# Side-chain replacements in a minibinder against a Rickettsia leucine-rich repeat protein

The target is a leucine-rich repeat protein from Rickettsia.

Target sequence: MDNLIKFLEEKDFTEEAVNLKNGSDILNLSKKRLTDKDVKEISKLLASDNNIIQLDLFGNNISTNGAIELAKLLKLNKTLIGLDLGNNDIDKIGASEIEKALKANTTLIFLNLTWNSVESAKYKNIKKYLVRNANLTNEQELVKMAKKFNEIDEEKLLMKLDII

Starting binder sequence: SSEEQRIKYLISVVKSGINEYEKLKKAGKLKKFVKDKYEVVMRMRFYLYLAPQLFTKEDRKKLLEYTEKAQESTDLKEVYELFKKMLKILQ

Predicted complex (target, then binder):
């Protein structure tokens, strides 16, 4: 925790550092222009963390190597339940490494990979592991939500809204 | 407390979505709002099921209904109005 707070302070993420000092179990780093190098350090700091349950990395500059570092995190971390990687530059290689990590991870239940370059088939496999993990909690409502979490067909929705 | 931080986080996410809608509408770029809609919906779904104790039963039922409607809606003005209803409950 202290090293994570120091990292946030060095990046001038003051509000996020204060939130962690005040007992937050959410690390909100959305739209911070984070790179694969930044994510490698965050992944190392979170590997031994036992407080953060939600990591929000939506809308950053994460690509293949950052996704590989997050896959390493998922193999080690036992406390993350939610991970938002939407609107990054993650490709099929990065998504495949995350899928492999989810075979072993038993705790992640929510993963957003929309708005990246990830195939529909990859989503199906990842969803199976997330639902498996939800079932291990014996929380029926979490299982229901895990099943619904990625039912949104991003491509179909974009076509309806005529968005390029 | 972690409960206070979770509610503060949700309030900030919903407010950001409301503000972004208004900004994008003025700029004539409302189609870009679909990403903000998705961000708000995913955060609300996460906490409505992970941490039901944050809410009364009545509030949780309304928030679930609004979140599901916003998730499936292609009417971005409807989504904006749903976010305002969510914010009133969260505050």
């Amino acid at each position: 925790m202290d090293n994570l707070i120091k990292f946030l302070e060095e990046k001038d993420f003051t509000e996020e550092a204060v939130n962690l000092k005040n007992g937050s179990d959410i690390l909100n780093l959305s739209k911070k222009r984070l790179t694969d190098k930044d994510v490698k350090e965050i992944s190392k700091l979170l590997a031994s963390d036992n407080n953060i349950i939600q990591l929000d990395l939506f809308g950053n500059n994460i690509s293949t190597n950052g996704a590989i570092e997050l896959a390493k995190l998922l193999k080690l971390n036992k406390t993350l339940i939610g991970l938002d990687l939407g609107n990054n530059d993650i490709d099929k290689i990065g998504a495949s490494e995350i899928e492999k990590a989810l075979k072993a991870n038993t705790t992640l239940i929510f993963l957003n990979l929309t708005w990246n370059s990830v195939e529909s088939a990859k989503y199906k496999n990842i969803k199976k592991y997330l639902v498996r993990n939800a079932n291990l909690t014996n929380e029926q409502e979490l299982v229901k939500m895990a099943k619904k979490f990625n039912e949104i067909d991003e491509e179909k929705l974009l076509m309806k809204l005529d968005i390029i | 407390s972690s409960e206070e931080q979770r509610i503060k986080y949700l309030i900030s996410v919903v407010k950001s979505g409301i503000n972004e809608y208004e900004k994008l509408k003025k700029a004539g770029k409302l189609k870009k709002f679909v990403k903000d809609k998705y961000e708000v919906v995913m955060r609300m779904r996460f906490y409505l099921y992970l941490a039901p104790q944050l809410f009364t039963k009545e509030d949780r039922k309304k928030l679930l209904e609004y979140t599901e409607k916003a998730q499936e809606s292609t009417d971005l003005k409807e989504v904006y109005e749903l976010f305002k209803k969510m914010l009133k409950i969260l505050q």

Nothing here has been measured at the bench: the structures and the effects on binding are all computed.

## Variant 1

What does p.Arg43Asn, in the binder's second helix, do to the starting design?

Prediction: Binding is expected to be reduced. Arg43 forms salt bridges with the target's Asp56 and Asp84, which a short, neutral asparagine cannot do. Their loss is a plausible cause, but the variant cannot be placed reliably on the target. The starting design remains the running best.

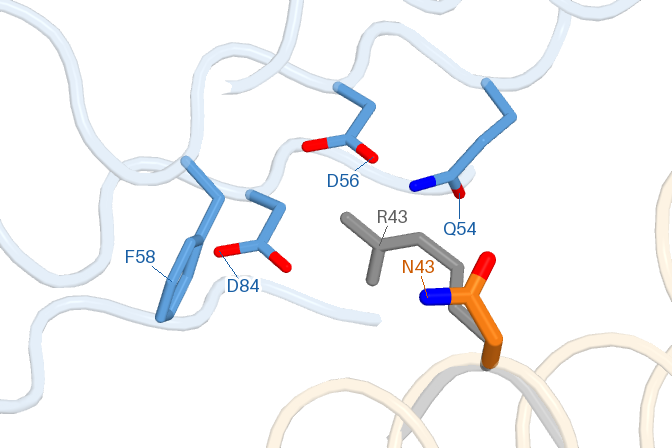
p.Arg43Asn overlaid on the earlier pose, with the old side chain gray, the new one orange, and target Gln54, Asp56, Phe58 and Asp84 blue. The close-ups each come from a single predicted structure, whose polar contacts are dashed; some don't hold up in repeat predictions, and the text doesn't count them.

## Variant 2

How does p.Glu39Leu, one turn earlier in that helix, fare?

Prediction: The replacement is predicted to be deleterious and is dropped. Glu39 pairs with target Lys31 and rests against target Phe58. Leucine may be a poor match for these partly charged surroundings, though there is no dependable model of its contacts.

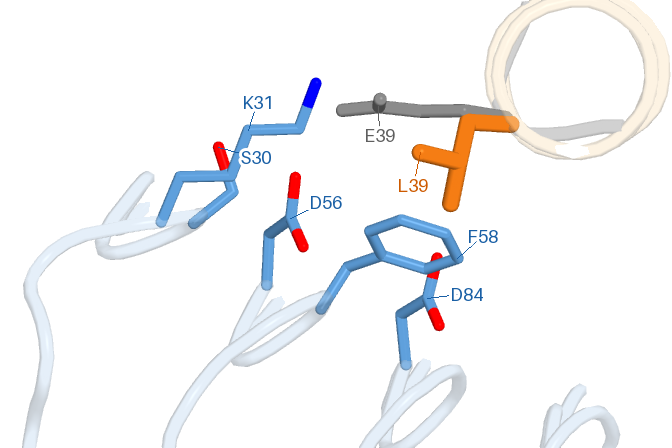
p.Glu39Leu overlaid on the earlier pose, near target Ser30, Lys31, Asp56 and Phe58.

## Variant 3

What follows from combining p.Arg6Leu in helix 1 with p.Tyr49Trp in helix 2?

Prediction: Predicted binding is essentially unchanged. Leu6 keeps arginine's contact with target Ile26 but gives up the salt bridge to target Asp25. Trp49 extends tyrosine's reach from the target's Met145 to its Lys148 and Phe149. The gain and loss may cancel, and neither replacement is kept.

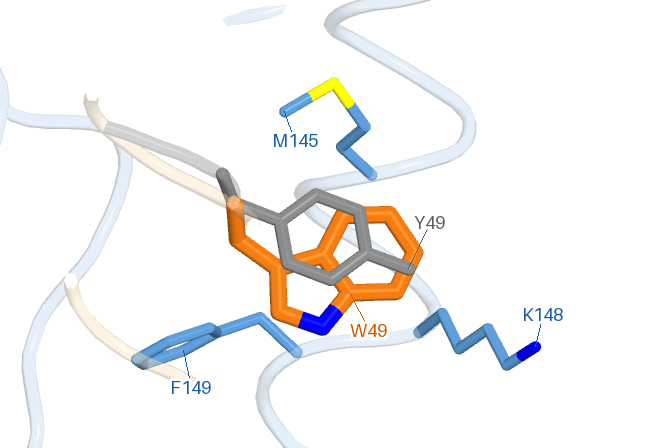
p.Tyr49Trp with target Met145, Lys148 and Phe149, the old binder overlaid on the new pose.

## Variant 4

What if the binder takes p.Tyr9Trp in helix 1, plus p.Lys31Tyr and p.Arg43Tyr in helix 2?

Prediction: Together they reduce predicted binding, so the running best stands. Originally, Tyr9 hydrogen-bonds to target Asp56, binder Lys31 touches target Ile163, and Arg43 bridges two target aspartates. Bulky rings could disturb any of these contacts, but the new pose is too uncertain to say which.

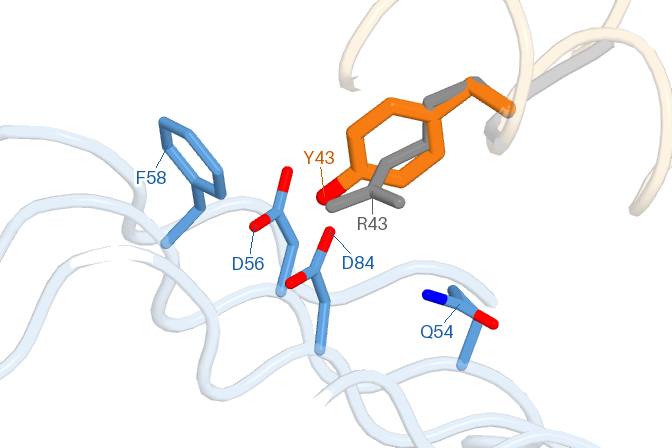
p.Arg43Tyr overlaid on the earlier pose, among target Gln54, Asp56, Phe58 and Asp84.

## Variant 5

What is the effect of p.Ser2Lys, at the beginning of helix 1?

Prediction: Predicted binding is greatly improved, and this variant becomes the running best. Serine only grazes target Gly23 and Asp25, whereas the longer lysine lies against Asp25. A positive charge probably suits that acidic loop residue, although no salt bridge appears. Farther away, binder Tyr9 and Glu39 gain hydrogen bonds to target Gln54 and Ser30, respectively, suggesting a better seating of the whole binder.

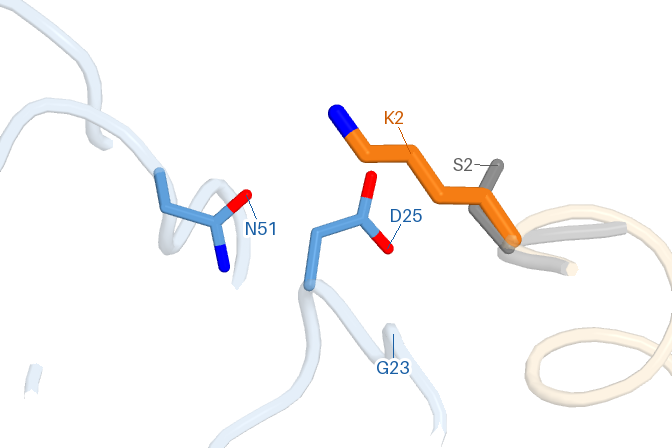
p.Ser2Lys beside target Gly23, Asp25 and Asn51.

## Variant 6

With Lys2 in place, what happens when p.Glu39Asp shortens an acidic side chain in helix 2?

Prediction: The change is predicted to be roughly neutral and is not adopted. Asp39 still meets target Phe58 but loses glutamate's bonds to target Ser30 and Lys31. Its like-charged neighbor on the target is now Asp84 instead of Asp56. The salt bridge from position 39 therefore seems dispensable here.

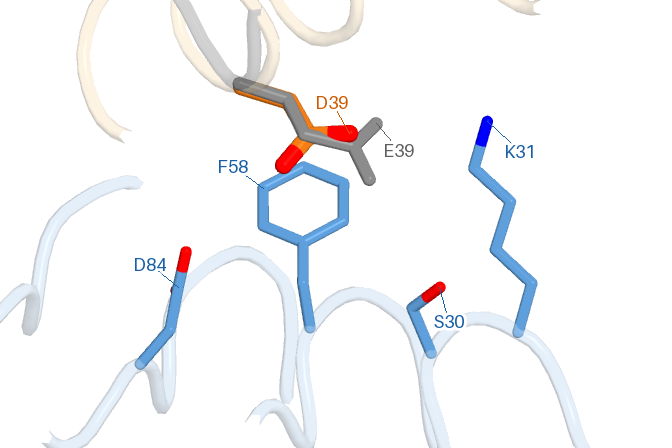
p.Glu39Asp with target Ser30, Lys31, Phe58 and Asp84.

## Variant 7

How do p.Val34Leu and p.Tyr47Asn, both in helix 2, act together?

Prediction: The pair is predicted to be beneficial, and both join Lys2 in the running best. Leu34 occupies the same hydrophobic patch as valine, formed by target Trp115, Leu157 and Leu161, and may fill it more fully. Asn47 gives up tyrosine's packing on target Ile26 and hydrogen bond to target Gln54, which now bonds to binder Arg6. This comparison alone cannot divide the credit.

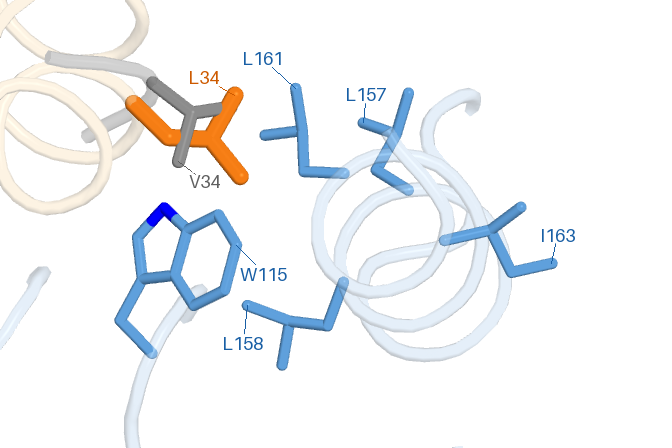
p.Val34Leu among target Trp115, Leu157, Leu158 and Leu161.

## Variant 8

What comes of placing p.Met42Trp and p.Arg45Asp in helix 2?

Prediction: Predicted binding stays about the same. Met42 touches target Phe110, while Trp42 spreads over a surface including target Trp115, Phe149 and Ile152. Asp45 adds a salt bridge to target Lys148, which arginine merely leans on. However, binder Leu34 loses target Trp115 and binder Tyr38 loses target Ile152, so tryptophan may simply displace its neighbors. Neither replacement goes forward.

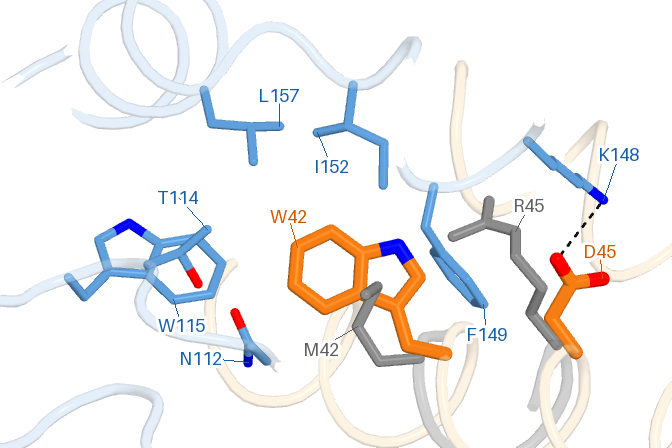
p.Met42Trp and p.Arg45Asp with target Trp115, Lys148, Phe149 and Ile152.

## Variant 9

What if p.Asn47Tyr returns the original residue to helix 2 while Leu34 stays?

Prediction: Predicted binding is reduced. Tyrosine recovers its contacts with target Ile26 and Gln54, but binder Arg6 loses its hydrogen bond to Gln54, and binder Glu39 its bond to target Ser30. Asn47 stays in the running best: it scarcely touches the target, yet may leave room for these other interactions.

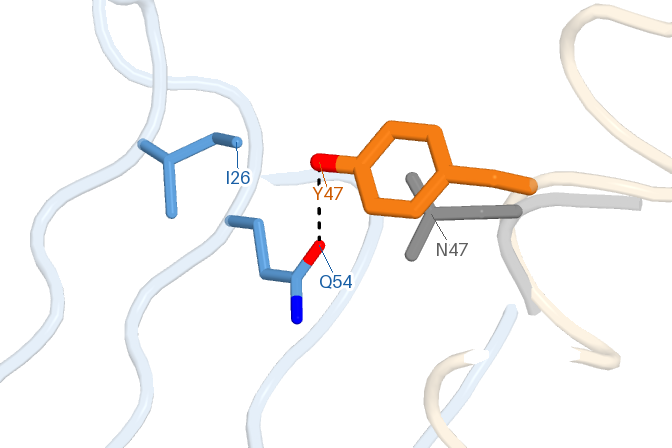
p.Asn47Tyr next to target Ile26 and Gln54.

## Variant 10

How does the design respond to p.Lys35Arg and p.Tyr49Glu in helix 2?

Prediction: This combination is predicted to be deleterious and is set aside. Arg35 retains lysine's contact with target Trp115 and adds a hydrogen bond to target Asn87. Tyr49 lies along the target helix bearing Glu141, Lys144, Met145 and Lys148; glutamate packs only against Met145 and brings a negative charge near Glu141. Position 49 is the likelier cause, though it is not tested alone.

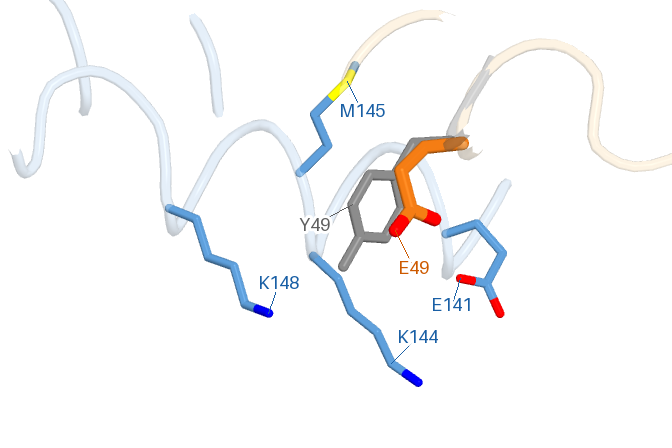
p.Tyr49Glu with target Glu141, Lys144, Met145 and Lys148.

## Variant 11

What about p.Arg6His in helix 1, together with p.Pro52Arg and p.Thr74Arg in the binder's loops?

Prediction: Predicted binding is sharply reduced, and all three are discarded. His6 trades arginine's salt bridge with target Asp25 for a hydrogen bond and no longer reaches target Gln54. The loop positions, previously with little or no contact, now engage: Arg52 pairs with target Glu139, and Arg74 lies on target Lys160 and Leu161. Losing Arg6's charge or proline's rigidity might outweigh those additions.

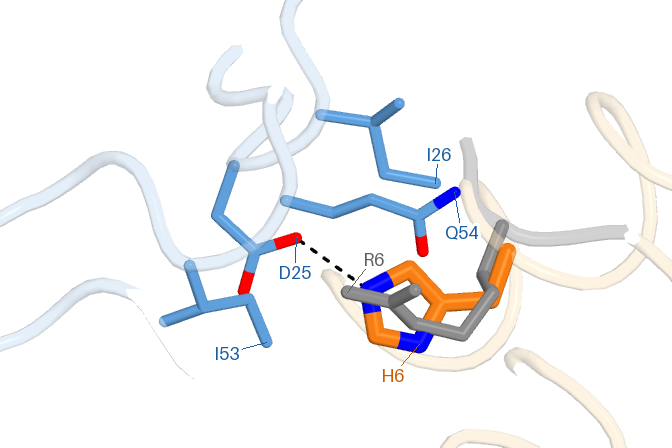
p.Arg6His near target Asp25, Ile26, Ile53 and Gln54.

## Variant 12

What does p.Arg43Tyr do in helix 2 when made alone?

Prediction: It is predicted to be strongly deleterious, so Arg43 stays. Tyrosine contacts target Gln54 and hydrogen-bonds to target Asp56, but the salt bridges to target Asp56 and Asp84 disappear. Binder Tyr9, Met42 and Phe46 also lose contacts, suggesting that a rigid ring fits this polar site badly.

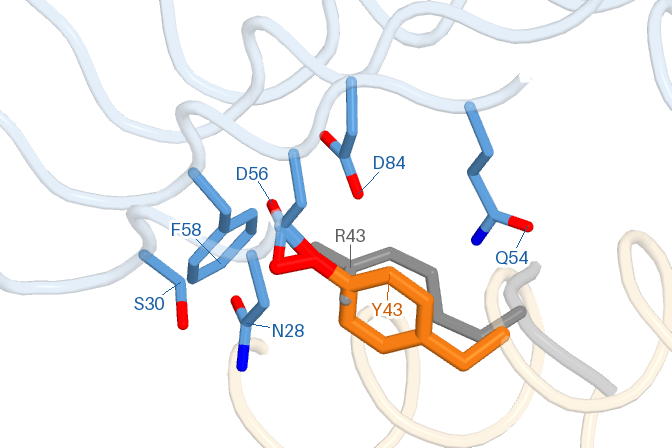
p.Arg43Tyr among target Gln54, Asp56, Phe58 and Asp84.

## Variant 13

How does p.Arg43Asn fare in the present running best, alongside p.Arg60His in helix 3?

Prediction: The pair is predicted to be about neutral and is not retained. Asn43 exchanges arginine's salt bridges for hydrogen bonds to target Gln54 and Asp84, while His60 loses a salt bridge to target Glu141. The contrast with variant 1 suggests that tolerance for asparagine depends on the rest of the binder.

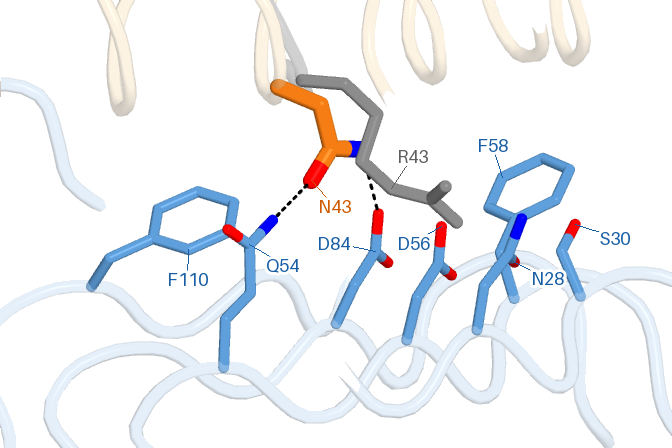
p.Arg43Asn with target Gln54, Asp56, Asp84 and Phe110.

## Variant 14

What results from p.Lys31Gly, p.Tyr49Leu and p.Leu50Phe, at the two ends of helix 2?

Prediction: Predicted binding is greatly reduced, leaving the running best as it is. Binder Lys31 hydrogen-bonds to the backbone of target Leu161; glycine makes no lasting contact and may loosen the helix. Leu49 keeps target Met145 and adds Phe149, but loses the target's Glu141, Lys144 and Lys148. Phe50 adds target Ile53 to leucine's contact with target Ile81. Any of the three could contribute.

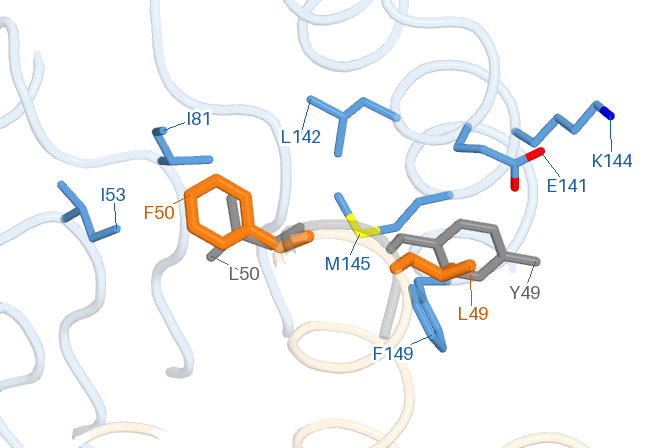
p.Tyr49Leu and p.Leu50Phe near target Ile53, Ile81, Met145 and Phe149.

## Variant 15

What happens with p.Asn47Gln in helix 2 and p.Arg60Lys in helix 3?

Prediction: Although chemically conservative, the pair reduces predicted binding and is dropped. The longer Gln47 hydrogen-bonds to target Gln54, and binder Arg6 loses its own bond there, as in variant 9. Lys60 only brushes target Glu141, where arginine forms a salt bridge. Competition for Gln54 and the lost charge pair are both possible causes.

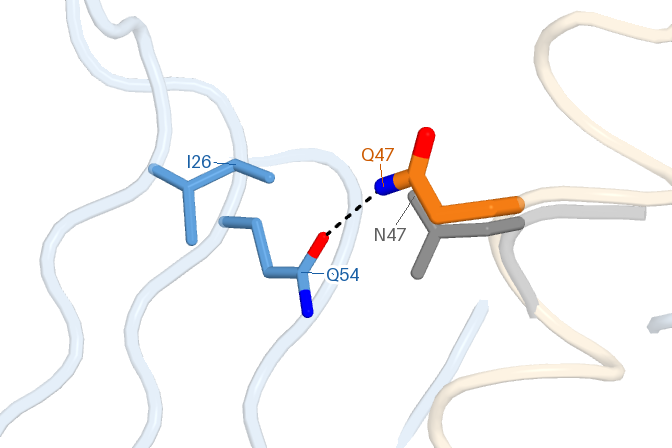
p.Asn47Gln beside target Ile26 and Gln54.

## Variant 16

How do p.Glu39Arg, p.Arg43Asn and p.Asn47Tyr behave on successive turns of helix 2?

Prediction: Predicted binding is improved, and all three enter the running best. Arg39 keeps glutamate's contacts with target Ser30 and Phe58 and takes over Arg43's salt bridge to target Asp56, although target Lys31 is now a like-charged neighbor. Asn43 hydrogen-bonds to target Gln54 and Asp84. Tyr47 regains target Ile26 and Gln54, again at the expense of binder Arg6's bond.

Asn43 and Tyr47 are each predicted to be deleterious alone in earlier backgrounds, so the replacements probably cooperate, perhaps because an arginine still serves the acidic patch from one turn away.

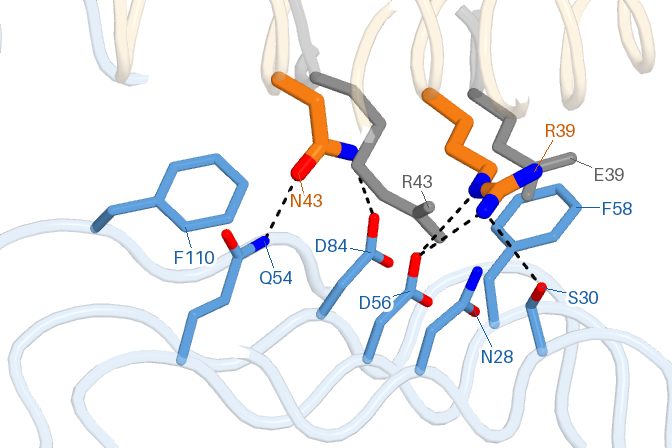
p.Glu39Arg and p.Arg43Asn with target Ser30, Gln54, Asp56, Phe58 and Asp84.

## Variant 17

What do p.Lys35Trp, p.Phe46Trp and p.Tyr47Met, all in helix 2, do to this design?

Prediction: The set is predicted to be highly deleterious and is not kept. Trp35 adds target Phe58 to lysine's contacts. Phe46 nestles among the target's Gln54, Ile81, Gly82, Ile109, Phe110 and Met145; tryptophan retains only Ile81 and Phe110 while picking up Ile53, so it may be too large for the pocket. Met47 still touches target Ile26 but lacks tyrosine's hydrogen bond, another possible cost.

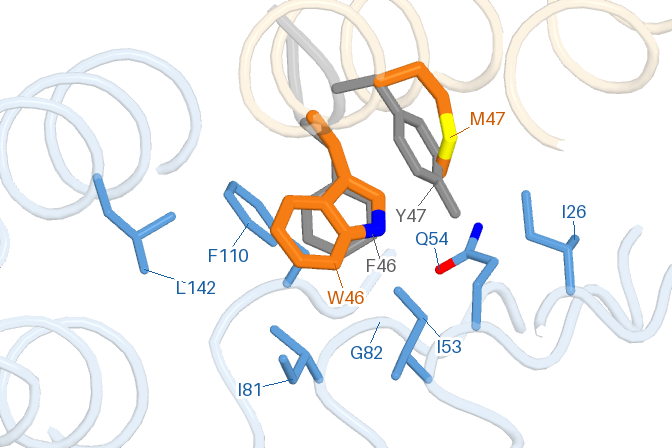
p.Phe46Trp and p.Tyr47Met among target Ile26, Ile53, Gln54, Ile81 and Phe110.

## Variant 18

What follows when p.Glu68Gln removes a charge from helix 3?

Prediction: Predicted binding is practically unchanged, and Glu68 stays. Either side chain only skims target Lys148, which fits a position at the margin of the interface.

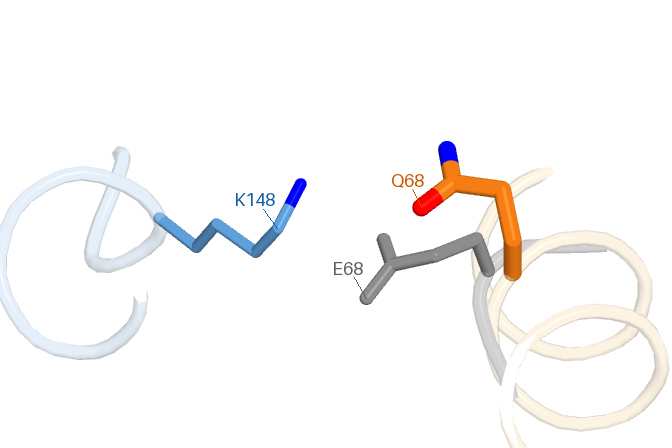
p.Glu68Gln near target Lys148.

## What the predictions favor

The best design overall is variant 16, whose predicted binding is greatly improved over the start and whose interface is modelled with confidence. It carries p.Ser2Lys, p.Val34Leu, p.Glu39Arg and p.Arg43Asn, with position 47 back at tyrosine.

Final binder sequence: SKEEQRIKYLISVVKSGINEYEKLKKAGKLKKFLKDKYRVVMNMRFYLYLAPQLFTKEDRKKLLEYTEKAQESTDLKEVYELFKKMLKILQ

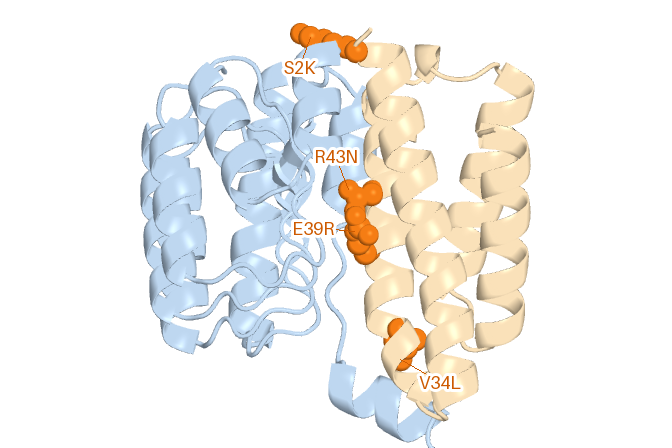
The whole final complex, with the target pale blue, the binder pale orange, and side chains that differ from the start as orange spheres.

On binder helix 1, the predictions favor long, positive side chains at positions 2 and 6, beside target Asp25; Lys2 gives the clearest gain from one replacement. Binder Tyr9 supplies packing and hydrogen bonds at target Gln54 and Asp56.

On helix 2, they favor an arginine facing target Asp56, either at position 43 or, in the best design, at 39 with Asn43 and Tyr47. While arginine occupies 43, a small asparagine is preferred at 47. Hydrophobic contacts flank this polar center: binder Leu34 against target Trp115 and Leu161, Phe46 in the pocket at target Ile81 and Phe110, and Tyr49 along the target helix around Met145.

The predictions disfavor leucine at 39 and tyrosine at 43. With less certainty, since these changes come in groups, they also argue against histidine at 6, glycine at 31, a larger ring at 46 and losing the ring at 49. Added contacts are no guarantee: this target appears to favor side chains that fit their own site while leaving their neighbors room to interact.